# Tuning a minibinder against a GLPGLI family protein

The target was a GLPGLI family protein from Winogradskyella.

Target sequence: MNEPYYLISNEYEGITYRMHELVFKNDSIVNEIFKYSCGSKTSEYKYKVENDSLTIFNFRENQNKSYEIKNNELWNSDLKQIYMTNEKLENKESFIVAVEGDIWNGNSIDSKRKRKKEFKKFLKKRIKNKKQMEQNFLKGYDSFIKYGSYKGTIEYLNK

Starting minibinder: MTEEEERKIMEQLGITKEQFDKILEELKDDKEFQEYVEQKENGELSKDEEDQILFEIFAVYLFFFM

Predicted complex (target, then binder):
């Protein structure tokens, strides 16, 4: 497991993705790497795998944290965290706008001006009266679970 | 814009004061933002509408224009 695993969570990382990595050095050591604009910080932890469970000892907040290994992904639903390799993250990096389940994703549109125009068109066609809508902002984990993209979702639902 | 509104937007989007100020400066000439300010000053928006529209404007700029 030499390639980095990237965190999906409800923290601010959904906006600044790929700045928090796990790199498994060998069968007992994992490095946590935080990347900053001017450098990086690496912390080293012990881990073990038993059955389909991966435990990192004295991890965040000096507590042991366990993750279920599923399909080469590390899951902890109680912490609302998923670690995935870069390959699995591809095509899940879009910011999503959803109106009653109709999804809009502007990442295929290269022009920022055209993206804004298409975004406004999408909303105008689907929202007749904003006063009748509930607006929710879903962060990385919640956005991923509900809409399949970890960058974040603005969701509009009928009140 | 009040300090409370500014703090709420920054917290929700996870941006710094510098990033917030940059977005706000670019919004000066945005027609949608100008319309929002006019509607707010004229008392045409409920508090929920004010918060909803403001967040949408900043989120769109952050994710699609920056």
């Amino acid at each position: 497991m030499n390639e980095p695993y990237y965190l999906i969570s409800n923290e601010y990382e959904g906006i600044t993705y790929r700045m928090h990595e796990l790199v498994f050095k060998n069968d007992s050591i994992v490095n946590e790497i935080f990347k900053y604009s001017c450098g990086s910080k690496t912390s080293e932890y012990k881990y073990k795998v038993e059955n389909d469970s991966l435990t990192i000892f004295n991890f965040r907040e000096n507590q042991n944290k366990s993750y279920e290994i599923k399909n080469n992904e590390l899951w902890n639903s109680d912490l609302k965290q998923i670690y995935m390799t870069n390959e699995k993250l591809e095509n899940k990096e879009s910011f999503i706008v959803a109106v009653e389940g109709d999804i809009w994703n502007g990442n295929s549109i290269d022009s920022k001006r055209k993206r804004k125009k298409e975004f406004k068109k999408f909303l105008k066609k689907r929202i007749k009266n904003k006063k009748q809508m509930e607006q929710n902002f879903l962060k990385g984990y919640d956005s991923f679970i509900k809409y399949g993209s970890y960058k974040g979702t603005i969701e509009y639902l009928n009140k | 814009m009040t300090e409370e509104e500014e703090r709420k937007i920054m917290e929700q989007l996870g941006i710094t004061k510098e990033q917030f100020d940059k977005i706000l400066e670019e919004l000066k000439d945005d027609k949608e933002f100008q319309e929002y300010v006019e509607q707010k000053e004229n008392g045409e928006l409920s508090k929920d509408e004010e918060d909803q529209i403001l967040f949408e404007i900043f989120a769109v700029y952050l994710f699609f224009f920056m």

Every structure and binding outcome here was computed, and none was measured.

## Helix 4 and the tail

Under the binder mutation Q52Y, predicted binding was essentially unaffected. Q52, on helix 4, lay against target Q135. The larger tyrosine also reached target K130, but binder E56 lost touch with target F119, perhaps an even trade. The starting design remained the incumbent, the best so far.

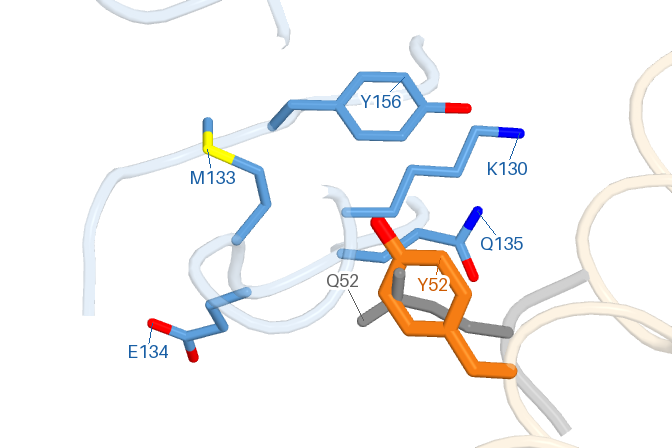
Q52Y near target K130, Q135 and Y156, with the old side chain gray, the new one orange and target residues blue. These views use one predicted model apiece and draw its polar contacts as dashes; only those that persist from model to model count as bonds in the text.

The F55V/M66Q mutant was predicted to bind about as well as the incumbent and was not kept. Valine still met target F137, while Q66 brushed target Y17 from the tail, where methionine had no steady partner. Target F137 lost binder F63 but gained A59, which may have compensated.

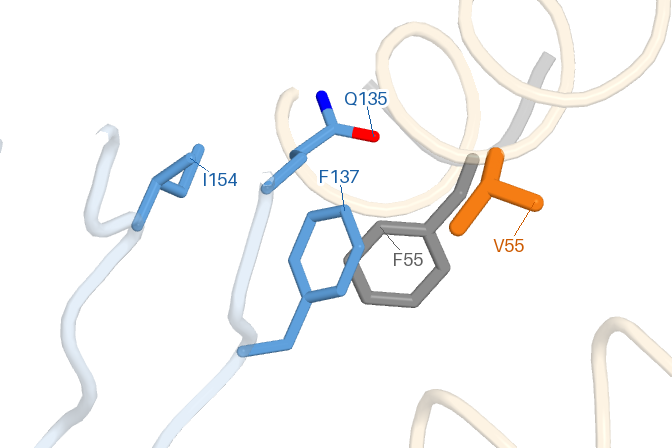
F55V beside target Q135, F137 and I154.

Next came L24A with F65M. Predicted verdict: a gain, and a new incumbent. Position 24, on helix 2, had no stable target contact before or after. In the tail, methionine preserved the packing against target K112 and K116 and the backbone hydrogen bond to K112. Elsewhere, binder D48 formed a salt bridge with target K159, and binder F64 reached target F119. Those additions may have helped, but neither mutation could be credited alone.

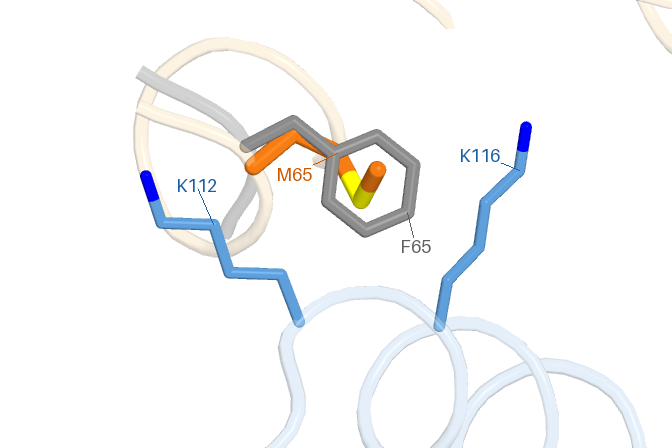
F65M beside target K112 and K116.

Under E49P and F63L together, modelled binding was far worse. Binder E49 had rested on target K131, and binder F63 on target F95, F137 and K151. The mutant could not be placed reliably on the target. Proline can disrupt a helix, but this pair alone could not show which mutation was responsible.

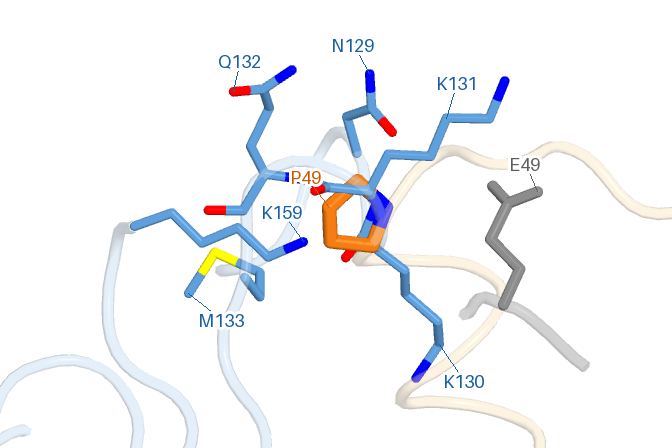
E49P laid onto the earlier design's pose, near target K130, K131 and K159.

## Polar contacts around the interface

The Q12F/D30E mutant was a worse predicted binder than the incumbent. Q12, on helix 1, had only grazed target F137 and K139, while the loop residue D30 had formed a salt bridge with target K116. With no dependable pose for the mutant, the effects of the new ring and the longer acid stayed unresolved.

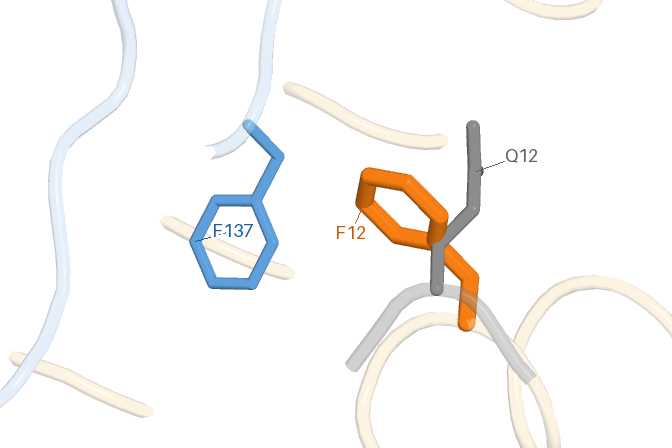
Q12F near target F137.

For E49D, the computed verdict was a loss. Aspartate kept the charge but hardly reached target K131. Binder D48 lost its salt bridge to target K159, and binder Q52 its hydrogen bonds to target M133 and Q135. Although binder F55 gained target Q135, the shorter acid seemed to loosen this end of helix 4.

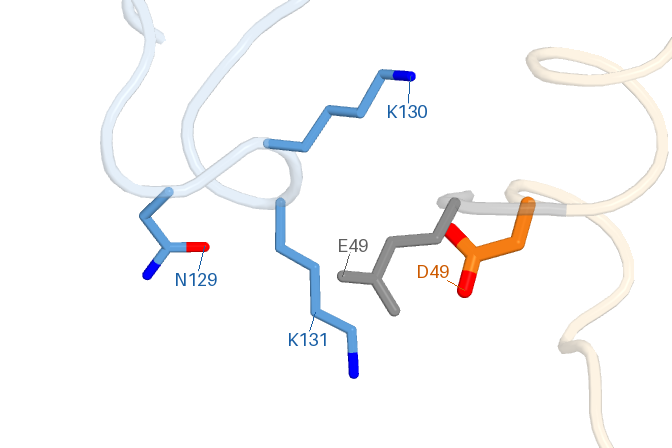
E49D beside target N129, K130 and K131.

## The nonpolar face of helix 4

Under F55Y, predicted binding weakened. The phenylalanine had sat against target F137 and I154, whereas the mutant had no convincing bound arrangement. Since valine had been tolerated in an earlier pair, the trouble may have been fitting an extra hydroxyl against nonpolar neighbors.

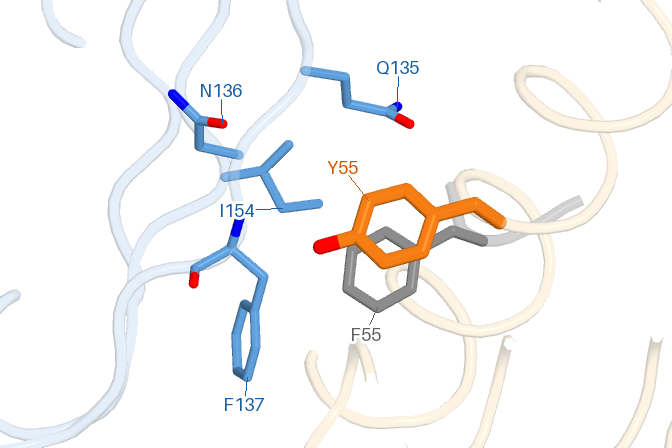
F55Y among target Q135, N136, F137 and I154.

The A59K/F64Q mutant was a far worse binder in the prediction, with no trustworthy pose. Binder A59 had skimmed target I154, and binder F64 had nestled among target F95, W104, R115 and F119. Adding a charge near isoleucine or replacing a well-packed ring with an amide could each have been costly.

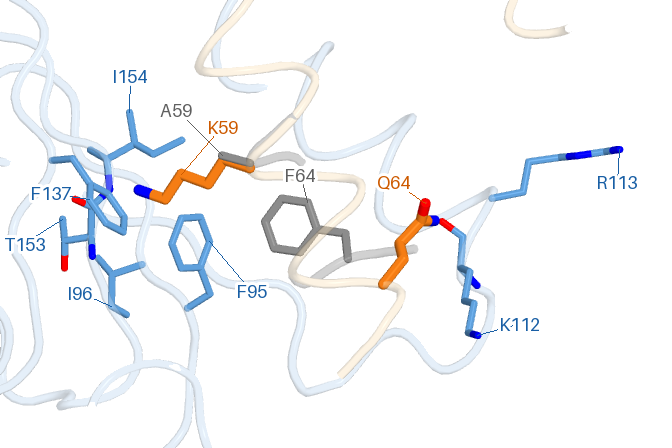
F64Q and A59K laid onto the earlier design's pose, near target F95, K112, F137 and I154.

Then came V60S. Predicted verdict: neutral, so valine stayed. Serine still touched target F119, while binder F55 and E56 picked up target Q135 and L123, respectively. Position 60 apparently could accept a small polar side chain.

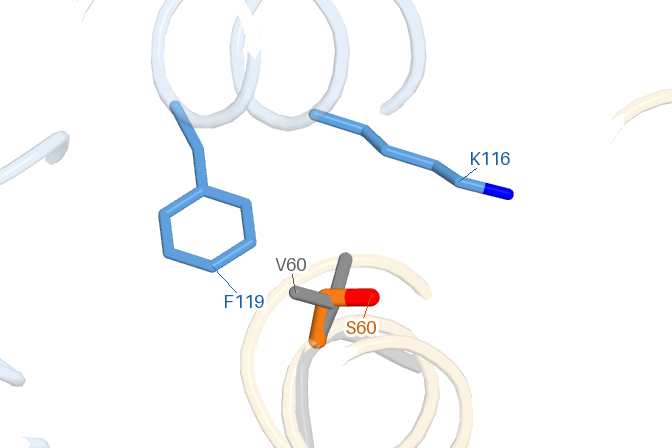
V60S beside target K116 and F119.

Under F63L alone, predicted binding was far better, and this mutant became the incumbent. Leucine kept target F95 but exchanged F137 and K151 for G152 and I154 as the pose shifted. Binder E49 gained a salt bridge to target K131 and binder Q52 a hydrogen bond to the target K130 backbone, though some contacts, including binder D48's salt bridge, disappeared.

The smaller, branched side chain probably let the helix seat better. The result also pointed to proline as the problem in E49P/F63L.

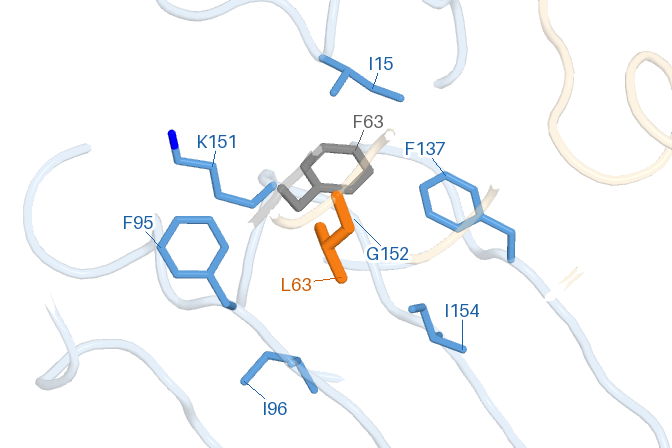
F63L among target F95, F137, K151, G152 and I154.

The L63M mutant was expected to bind far worse than the new incumbent. Methionine retained target F95, G152 and I154 and even added F137, so the contacts did not explain the drop. Leucine's shape may have fitted better than a flexible, unbranched chain.

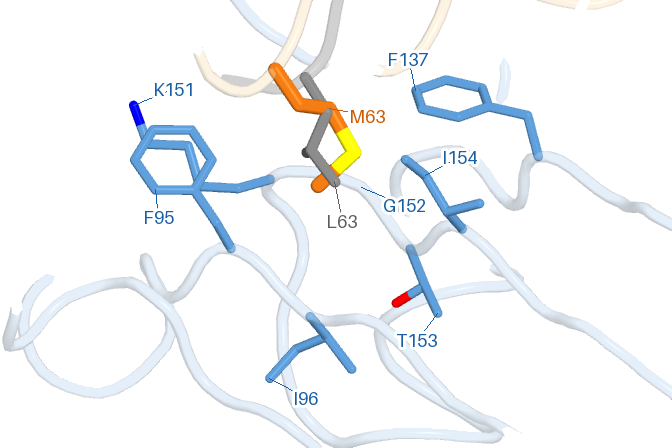
L63M among target F95, F137, G152 and I154.

## Facing the target's lysine-rich helix

For E32I, on binder helix 3, the computed verdict was a large loss. Glutamate had formed salt bridges with target K116 and K120, which isoleucine cannot do, and the mutant's placement became uncertain. Pairing an acid with these lysines appeared to matter greatly.

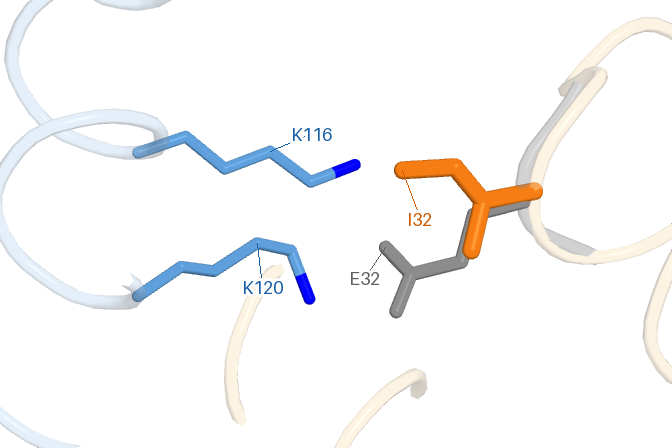
E32I laid onto the earlier design's pose, beside target K116 and K120.

Under V60L, modelled binding was worse. Leucine touched target K116 and F119 just as valine had, so no missing partner accounted for it. Given the earlier tolerance of serine, limited room was a plausible cause.

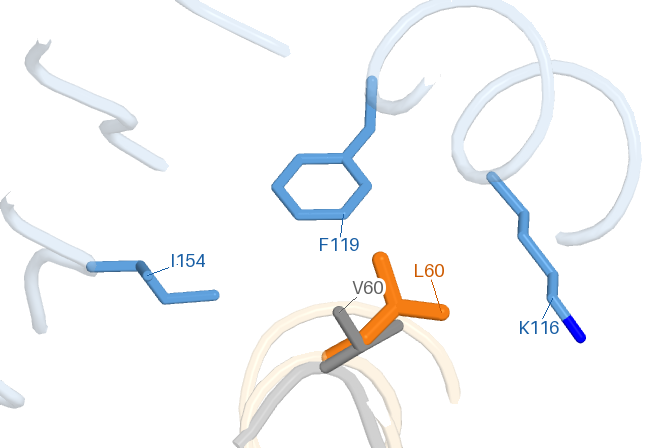
V60L near target K116, F119 and I154.

The V60I mutant was also a weaker predicted binder than the incumbent. Isoleucine kept target K116 and F119, but binder E56 lost its salt bridge with target K120. Both larger side chains had now fared worse, suggesting that size mattered more here than hydrophobicity.

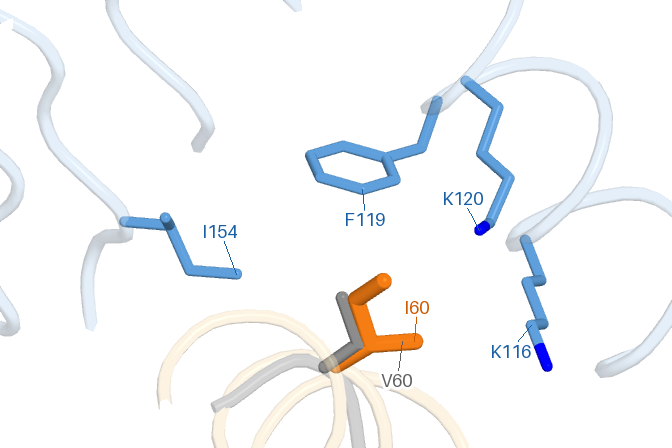
V60I near target K116, F119, K120 and I154.

## The ends of helix 4 and the loops

Next was L63Y with M66P. Predicted verdict: a large loss. Tyrosine kept target F95 but gave up G152 and I154 for F137, and the pose moved. P66 added a backbone hydrogen bond to target K112, yet binder F55 left target Q135 and N136, and binder E56 lost target K120. Restoring a ring at 63 may have undone leucine's fit, though proline could have contributed.

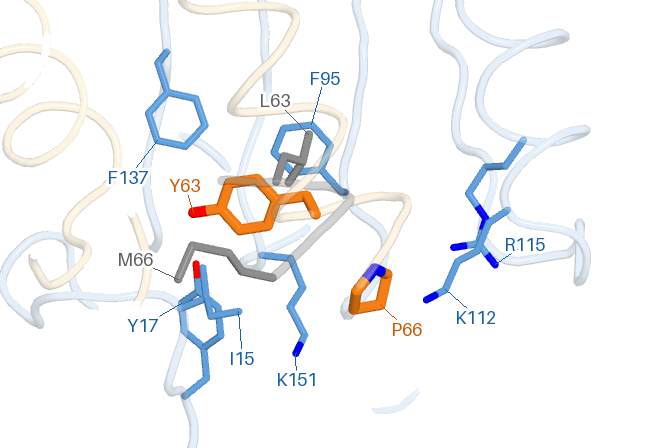
L63Y and M66P near target Y17, F95, K112 and F137.

Under Q52Y and M66Q together, predicted binding improved, and both were carried forward. Y52 gave up glutamine's hydrogen bonds to the backbones of target K130 and M133. It lay against target K130, Q135 and Y156, keeping the backbone hydrogen bond to Q135. Q66 lightly touched target Y17, K112 and K151, where methionine had made no lasting contact.

The broader packing may have outweighed the salt bridges lost from binder E49 and E56 to target K131 and K130. Both mutations had appeared in neutral mutants of the starting design, so the gain presumably depended on their pairing or on the changed background.

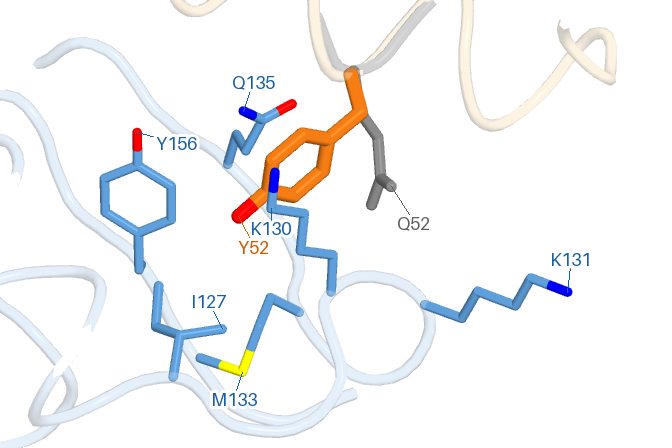
Q52Y among target K130, M133, Q135 and Y156.

The G14Y mutant was predicted to be about as good a binder as the incumbent and was not adopted. This loop position kept its backbone hydrogen bond to target K139, and the ring added packing against that lysine without evident benefit.

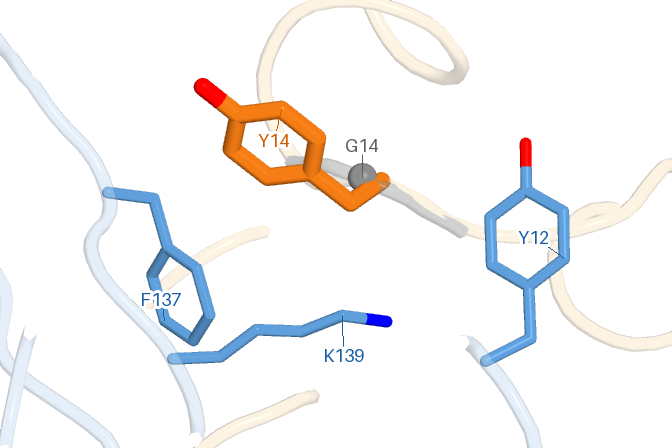
G14Y near target Y12, F137 and K139.

## The whole interface

The best design carried L24A, Q52Y, F63L, F65M and M66Q. It had a confidently modelled interface and was predicted to bind far better than the start.

Final sequence: MTEEEERKIMEQLGITKEQFDKIAEELKDDKEFQEYVEQKENGELSKDEEDYILFEIFAVYLLFMQ

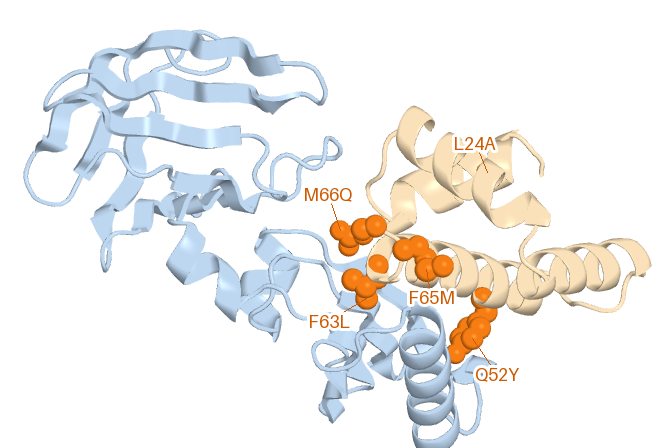
The final complex, with the target pale blue, the binder pale orange and side chains that differ from the start as orange spheres.

The predictions favored a closely fitted, largely nonpolar face on binder helix 4. The clearest preference was leucine at 63, against target F95, G152 and I154. Alongside it, binder F64 lay among target F95, W104 and F119, and binder F55 and L62 covered target F137. Small residues suited 59 and 60, and tyrosine at 52 did well alongside Q66.

Around that face, the predictions favored acids opposite lysines: binder D30, E32 and E56 engaged the target's K116/K120 patch, with the strongest evidence for E32. They argued against removing that charge, enlarging V60, adding a hydroxyl to F55, putting aspartate or proline at 49, or using methionine or phenylalanine at 63. A59K/F64Q, L63Y/M66P and Q12F/D30E were also disfavored, although only tested as pairs.